Biochemist: What is the target, and where does the binder sit?

Structural biologist: It is an aminopeptidase P family protein from Bdellovibrionota, possibly a single domain of it. The site is mostly loops, mixing aromatic residues, prolines and charged side chains. The binder is a helical minibinder of 72 residues. Every structure and binding effect here is a computed estimate, untested by experiment.

Biochemist: The target sequence is: MAMQDFGENFDLKQFYHARDIARDMAHELASKITPGMVEDEAHDLYKKICVKHGVEKNWHPAKLRFGPNTLKDFKEVSDPYTLQEDDIFYVDIGPVISGHEADYGETFTLGSNFEHRHVADCSKKIFDEVSVYWKENKTPGPKLYEWAKARAKNYGYILNMGSDGHRIGDFPHHVFFKGAIIECDEELLPNAWILEIQLDHPKLKFGAFYEDILK

The starting binder is: HYSPAVRLLAKLYEQLDDAEFDLYINKQAYAKAKYYGDEKAGAILKIIETLKIIISILEEKIKIVRKLIAKE

Structure prediction before any mutation:
Amino acid sequence: MAMQDFGENFDLKQFYHARDIARDMAHELASKITPGMVEDEAHDLYKKICVKHGVEKNWHPAKLRFGPNTLKDFKEVSDPYTLQEDDIFYVDIGPVISGHEADYGETFTLGSNFEHRHVADCSKKIFDEVSVYWKENKTPGPKLYEWAKARAKNYGYILNMGSDGHRIGDFPHHVFFKGAIIECDEELLPNAWILEIQLDHPKLKFGAFYEDILK
Amino acid sequence: HYSPAVRLLAKLYEQLDDAEFDLYINKQAYAKAKYYGDEKAGAILKIIETLKIIISILEEKIKIVRKLIAKE
């Protein structure tokens, strides 16, 4: 078994279908997140959305990060926080659908604060630029994140290095590799990896997150 | 088609995922219980310590099975 292998049940169409469903679920969840909520209420909503879509398994816990908790890395525990009328949050979900892992993350804003919208937009924009760079240069993991770090700085943000991309595929991908993109010194192959872009605002107490299949 | 050792590895990783999922949920519950002074915090902490032991055992089993697969 090689680091970038897929299992015998991997089907590209089902893999992309799982990702499309995960994105739809993330958007549905985000549409129900309103000022005055705490993260536990969003987790309850996610459970209901999972039932609605027939999702019985998540390969990682949902990360539903409100306001200052957008600066937390994957393993950190959120602080108590009530979502405000003008605020920022992100959704990071990993449902298993038809034996395939999805992993989708996106940042959303409430109200009209430019600083919230700009960092949220930049997380997606940097993801897209890094993806293009990877395609054009057949980039190994360490170089890809080094380049991503420079792009984040160019937009005025700090790339949070605690959010390293990882393997994805048919469940469970850990059979092939349980490490980060930065540990892959080879050309990253399409569809094998989740690229994660987490930005910290250098002065204000929030950040943004975007992740999707590197394809 | 997977060998028996690879199938065991997949099951062990599924069990590890479940335990790590539960650990995360209970850490969140513990932090909240401590913040609000909920007397359940002690019970949640015991669950967390049990899950850490389970995770450690699973990680050791995974190391052994990976060595077996590497010899194939």

What happens with Y2A, in the binder's opening loop, plus A10L in its first helix?

Structural biologist: Predicted binding is about unchanged, so neither is kept. Y2 lies against target G7 and E8 and hydrogen-bonds to E8, which alanine only grazes. Meanwhile, leucine rests on target V175, which A10 hardly reaches. A loss and a gain may cancel.

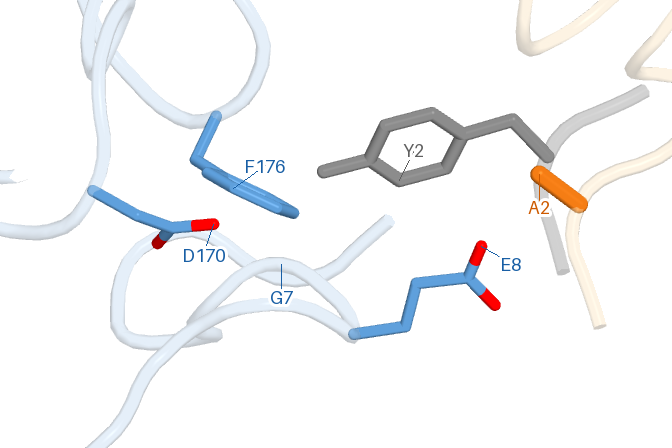
Y2A near target G7, E8 and F176, with the old side chain gray, the new one orange and target residues blue. Each close-up shows one of several predicted models, with close polar atoms joined by dashes; the text goes by what most predictions agree on, which may be fewer bonds.

Biochemist: And D17N with F21Y, both in the first helix?

Structural biologist: This mutant is predicted to bind much more tightly and becomes the current lead. D17 hydrogen-bonds to target H174, whereas N17 bonds to target K57 and the W59 backbone and packs against W59 and F171. An amide can donate hydrogen bonds as well as accept them, which may suit this spot. Y21 keeps phenylalanine's contacts with target N58, H60 and P61. Neither substitution can be credited alone.

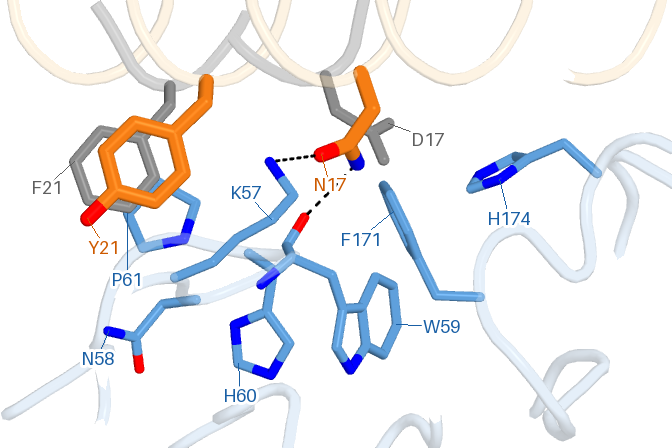
D17N and F21Y among target K57, N58, W59, H60, P61, F171 and H174.

Biochemist: What about reverting with Y21F and adding Q28I, farther along that helix?

Structural biologist: The pair is predicted to bind more weakly than the current lead. The ring at 21 keeps its neighbors, but isoleucine only brushes target V77, where glutamine packs. Binder N17 also loses its bond to target K57. Either substitution could be responsible.

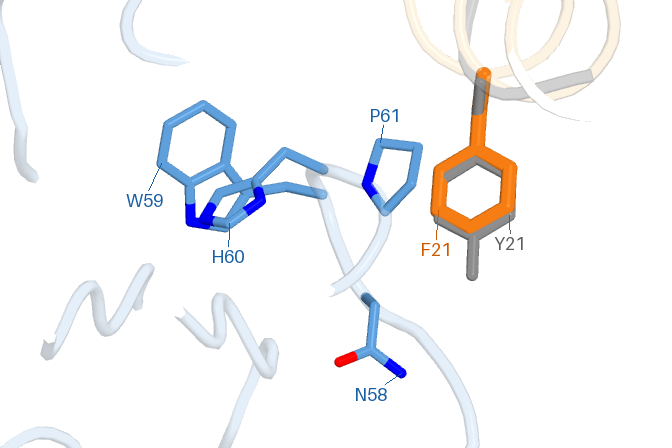
Y21F beside target N58, W59, H60 and P61.

Biochemist: And Q28N by itself?

Structural biologist: No real change in binding is predicted, and Q28 stays. Asparagine still rests against target V77, so a shorter amide seems sufficient.

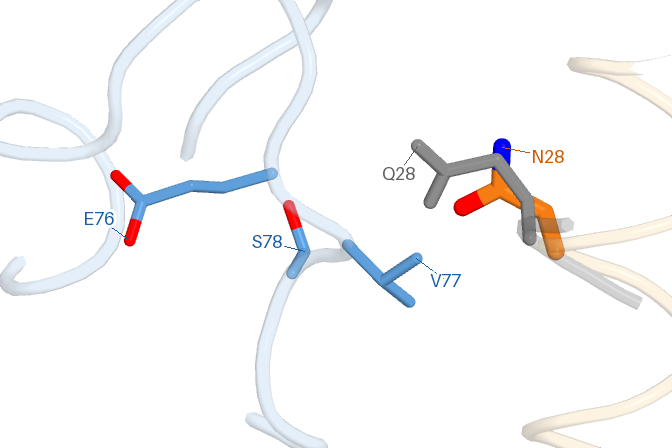
Q28N beside target E76, V77 and S78.

Biochemist: How does Y2V fare?

Structural biologist: It is predicted to bind more weakly. In the current lead, Y2 touches target G7, E8 and F176, and its backbone hydrogen-bonds to E8. Valine retains only packing on E8. Those losses may be the cause, although alanine's earlier tolerance alongside A10L suggests a ring is not always required.

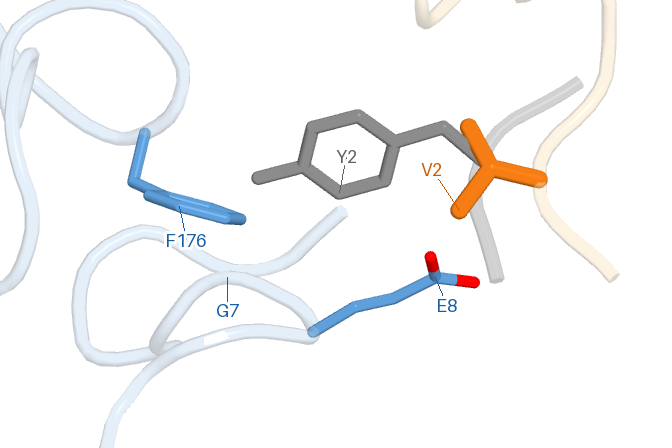
Y2V near target G7, E8 and F176.

Biochemist: Then Y2K with E20Y, in the first helix?

Structural biologist: Together they are predicted to bind much more weakly. Lysine gives up the tyrosine's contacts, and Y20 loses the salt bridge from E20 to target K178. Neither new residue holds steady contact with the target, so the damage may come from both places.

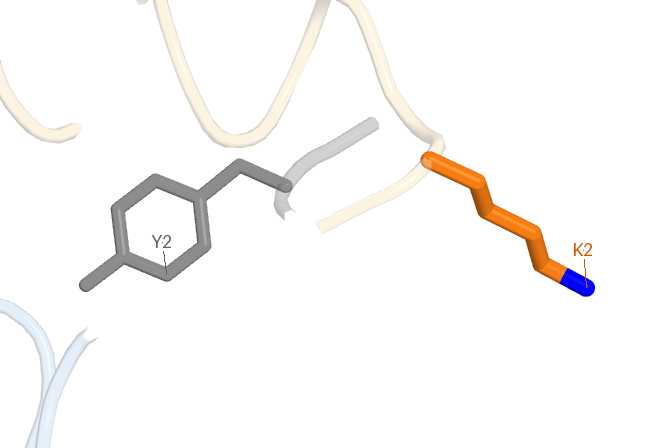
Y2K, with the old binder laid onto the new pose and no target residue close enough to draw.

Biochemist: What do L16I and K32R do in the first helix?

Structural biologist: The mutant is predicted to bind more weakly. Arginine preserves lysine's salt bridge with target D40 and adds packing there, but isoleucine loses leucine's contact with target K178. Branching nearer the backbone may shorten its reach, though its effect is not isolated.

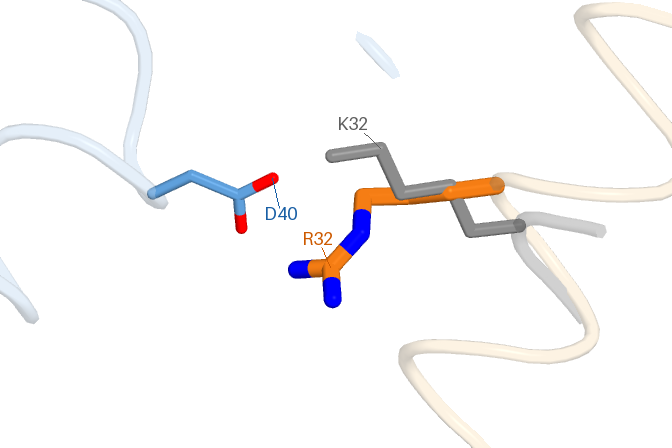
K32R next to target D40.

Biochemist: And Y2W with A10I?

Structural biologist: Modeled binding stays about level, and neither carries forward. Tryptophan keeps the backbone hydrogen bond and packing with target E8, trading G7 and F176 for M1. Isoleucine, like alanine, only skims target P172 and V175.

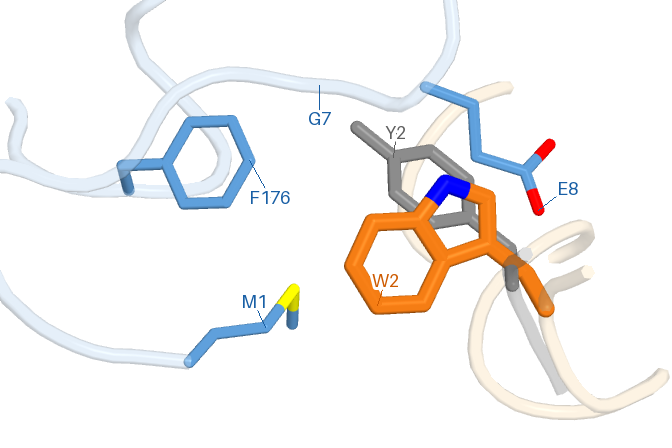
Y2W near target M1, G7, E8 and F176.

Biochemist: What about L16E with Y24E, also in the first helix?

Structural biologist: This one is predicted to bind much more weakly. In the current lead, L16 lies against target K178, and Y24 against P61 and K63. Acids might seem suited to those lysines, but the mutant has no reliable modeled placement, so contacts cannot explain the result.

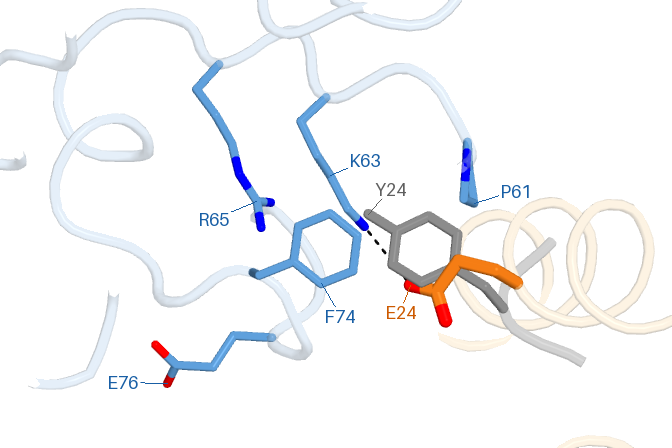
Y24E with target P61, K63, R65, F74 and E76.

Biochemist: And Y21S with R66K, in the second helix?

Structural biologist: These are predicted to make the design bind more weakly. Serine touches target P61 but loses the ring's contact with N58 and H60. R66 hydrogen-bonds to the backbone of target H174 and V175, while lysine finds no stable partner. Both the broad ring and arginine's longer, forked tip plausibly matter.

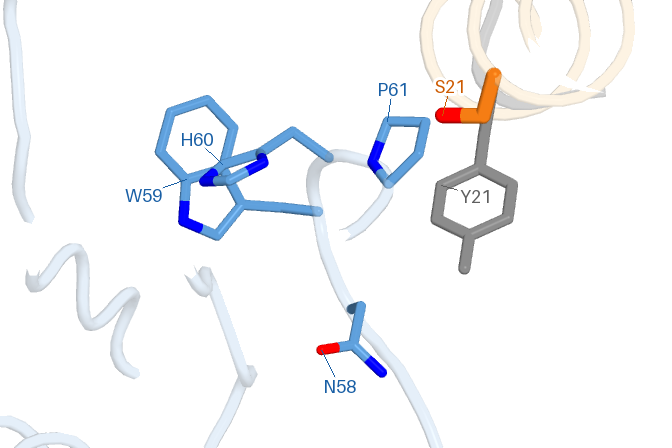
Y21S beside target N58, W59, H60 and P61.

Biochemist: What does A10V do alone?

Structural biologist: It is predicted to bind more tightly and becomes the current lead. Valine packs against target V175, which alanine scarcely touches, probably filling a small nonpolar gap. Leucine and isoleucine appeared only alongside substitutions at position 2, so their own effects are unknown.

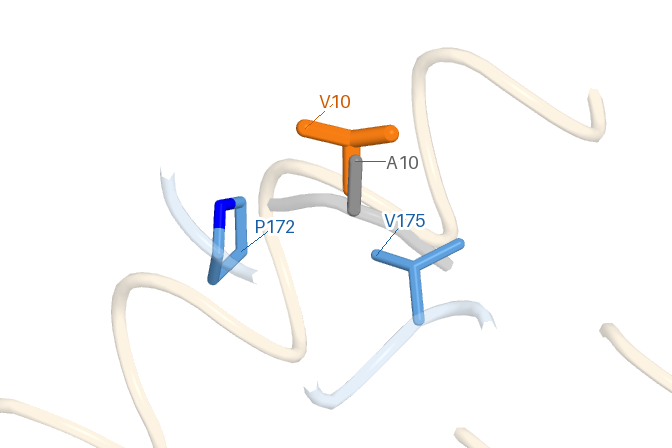
A10V beside target P172 and V175.

Biochemist: And D18G, in the middle of the first helix?

Structural biologist: Predicted binding hardly moves, and D18 stays. Glycine gives up the salt bridge to target K57, suggesting that this charge pair contributes little.

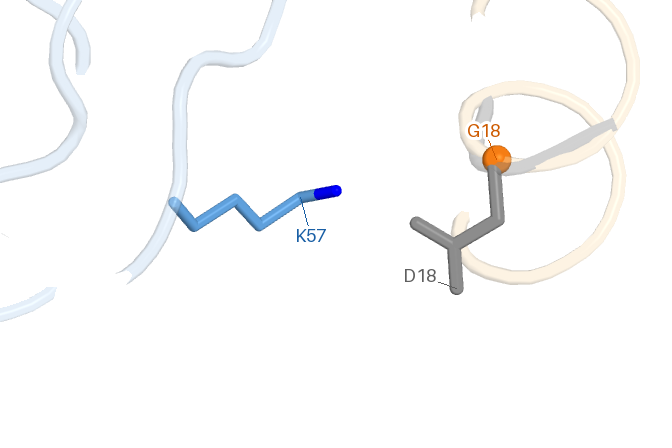
D18G near target K57.

Biochemist: How about N17E with Q28S?

Structural biologist: The combination is predicted to bind much more weakly. Glutamate forms a salt bridge with target K57 and still packs on W59 and F171, but loses asparagine's bond to the W59 backbone. Serine keeps contact with target V77. As with the original aspartate, an acid at 17 may lack a needed hydrogen-bond donor, though Q28S could contribute.

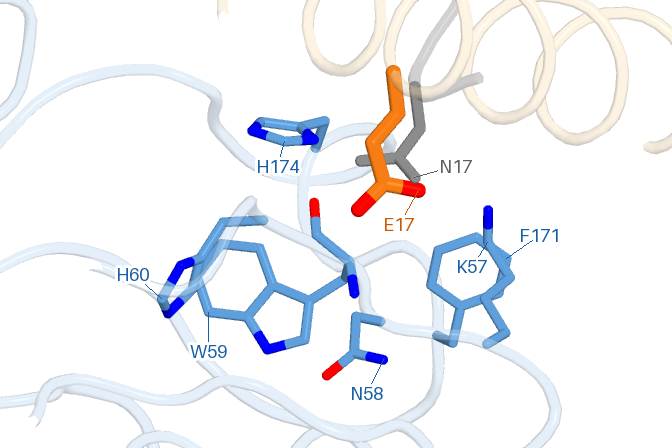
N17E among target K57, N58, W59, H60, F171 and H174.

Biochemist: And Y2D with Y13N, in the first helix?

Structural biologist: This mutant is predicted to bind much more weakly than the current lead. Aspartate replaces tyrosine's packing and hydrogen bonds with a negative charge near target E8, which probably repels it. Binder R7 also loses its salt bridge to E8. N13 still touches target H174 and V175, but offers less surface than a ring. Their shares of the loss are unresolved.

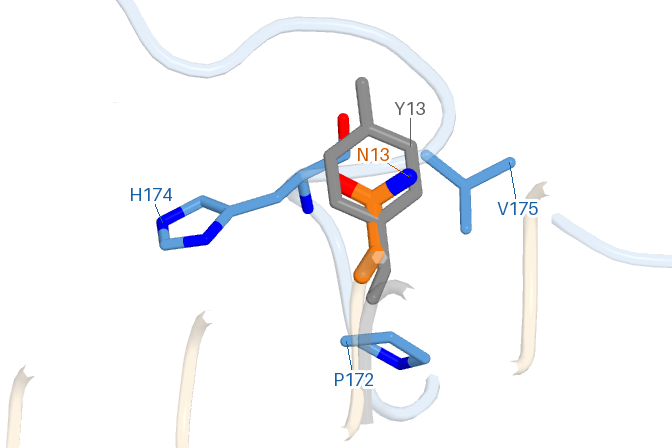
Y13N beside target P172, H174 and V175.

Biochemist: What about Y24D with K32F?

Structural biologist: The pair is predicted to bind more tightly and becomes the current lead. Aspartate keeps tyrosine's contact with target P61 and turns packing against K63 into a salt bridge. Phenylalanine trades lysine's salt bridge with target D40 for packing on P80, and aromatic rings often sit well on proline. Either could drive the gain. Since Y24E with L16E fared poorly, an acid at 24 is no guarantee.

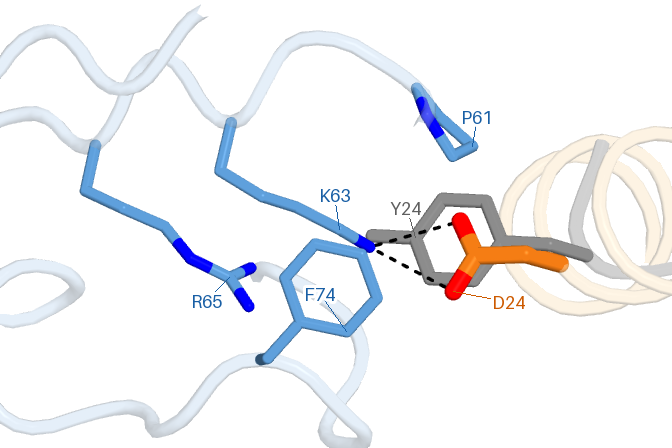
Y24D beside target P61, K63, R65 and F74.

Biochemist: Which design is best overall?

Structural biologist: That one, carrying A10V, D17N, F21Y, Y24D and K32F. It is predicted to bind much more tightly than the starting binder, with a confidently modeled interface.

Its sequence is: HYSPAVRLLVKLYEQLNDAEYDLDINKQAYAFAKYYGDEKAGAILKIIETLKIIISILEEKIKIVRKLIAKE

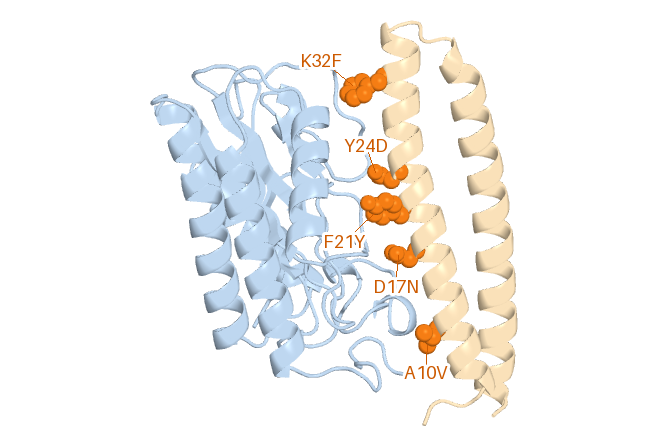
The final complex, with the target pale blue, the binder pale orange and side chains that differ from the start as orange spheres.

Biochemist: So what does this target want from a binder?

Structural biologist: The predictions favor an interface carried mostly by the first helix. At its center are a neutral amide at binder position 17, bonding to target K57 and the W59 backbone, and a ring at 21 across target N58, H60 and P61. Valine at 10 against target V175 is the one gain isolated to a single substitution. Aspartate at 24 by target K63 and phenylalanine at 32 on target P80 are favored as a pair.

Around these, the models favor tyrosine or perhaps tryptophan at binder position 2 near target E8, and an amide at 28 on target V77. On evidence from paired substitutions only, they also favor keeping binder Y13 against target H174 and V175, R66 on the backbone there, and L16 and E20 by target K178. Binder D18 looks dispensable.

The predictions argue against valine at 2 and, less certainly, against a charge at 2, an acid at 17, or small polar replacements for the rings at 13 and 21.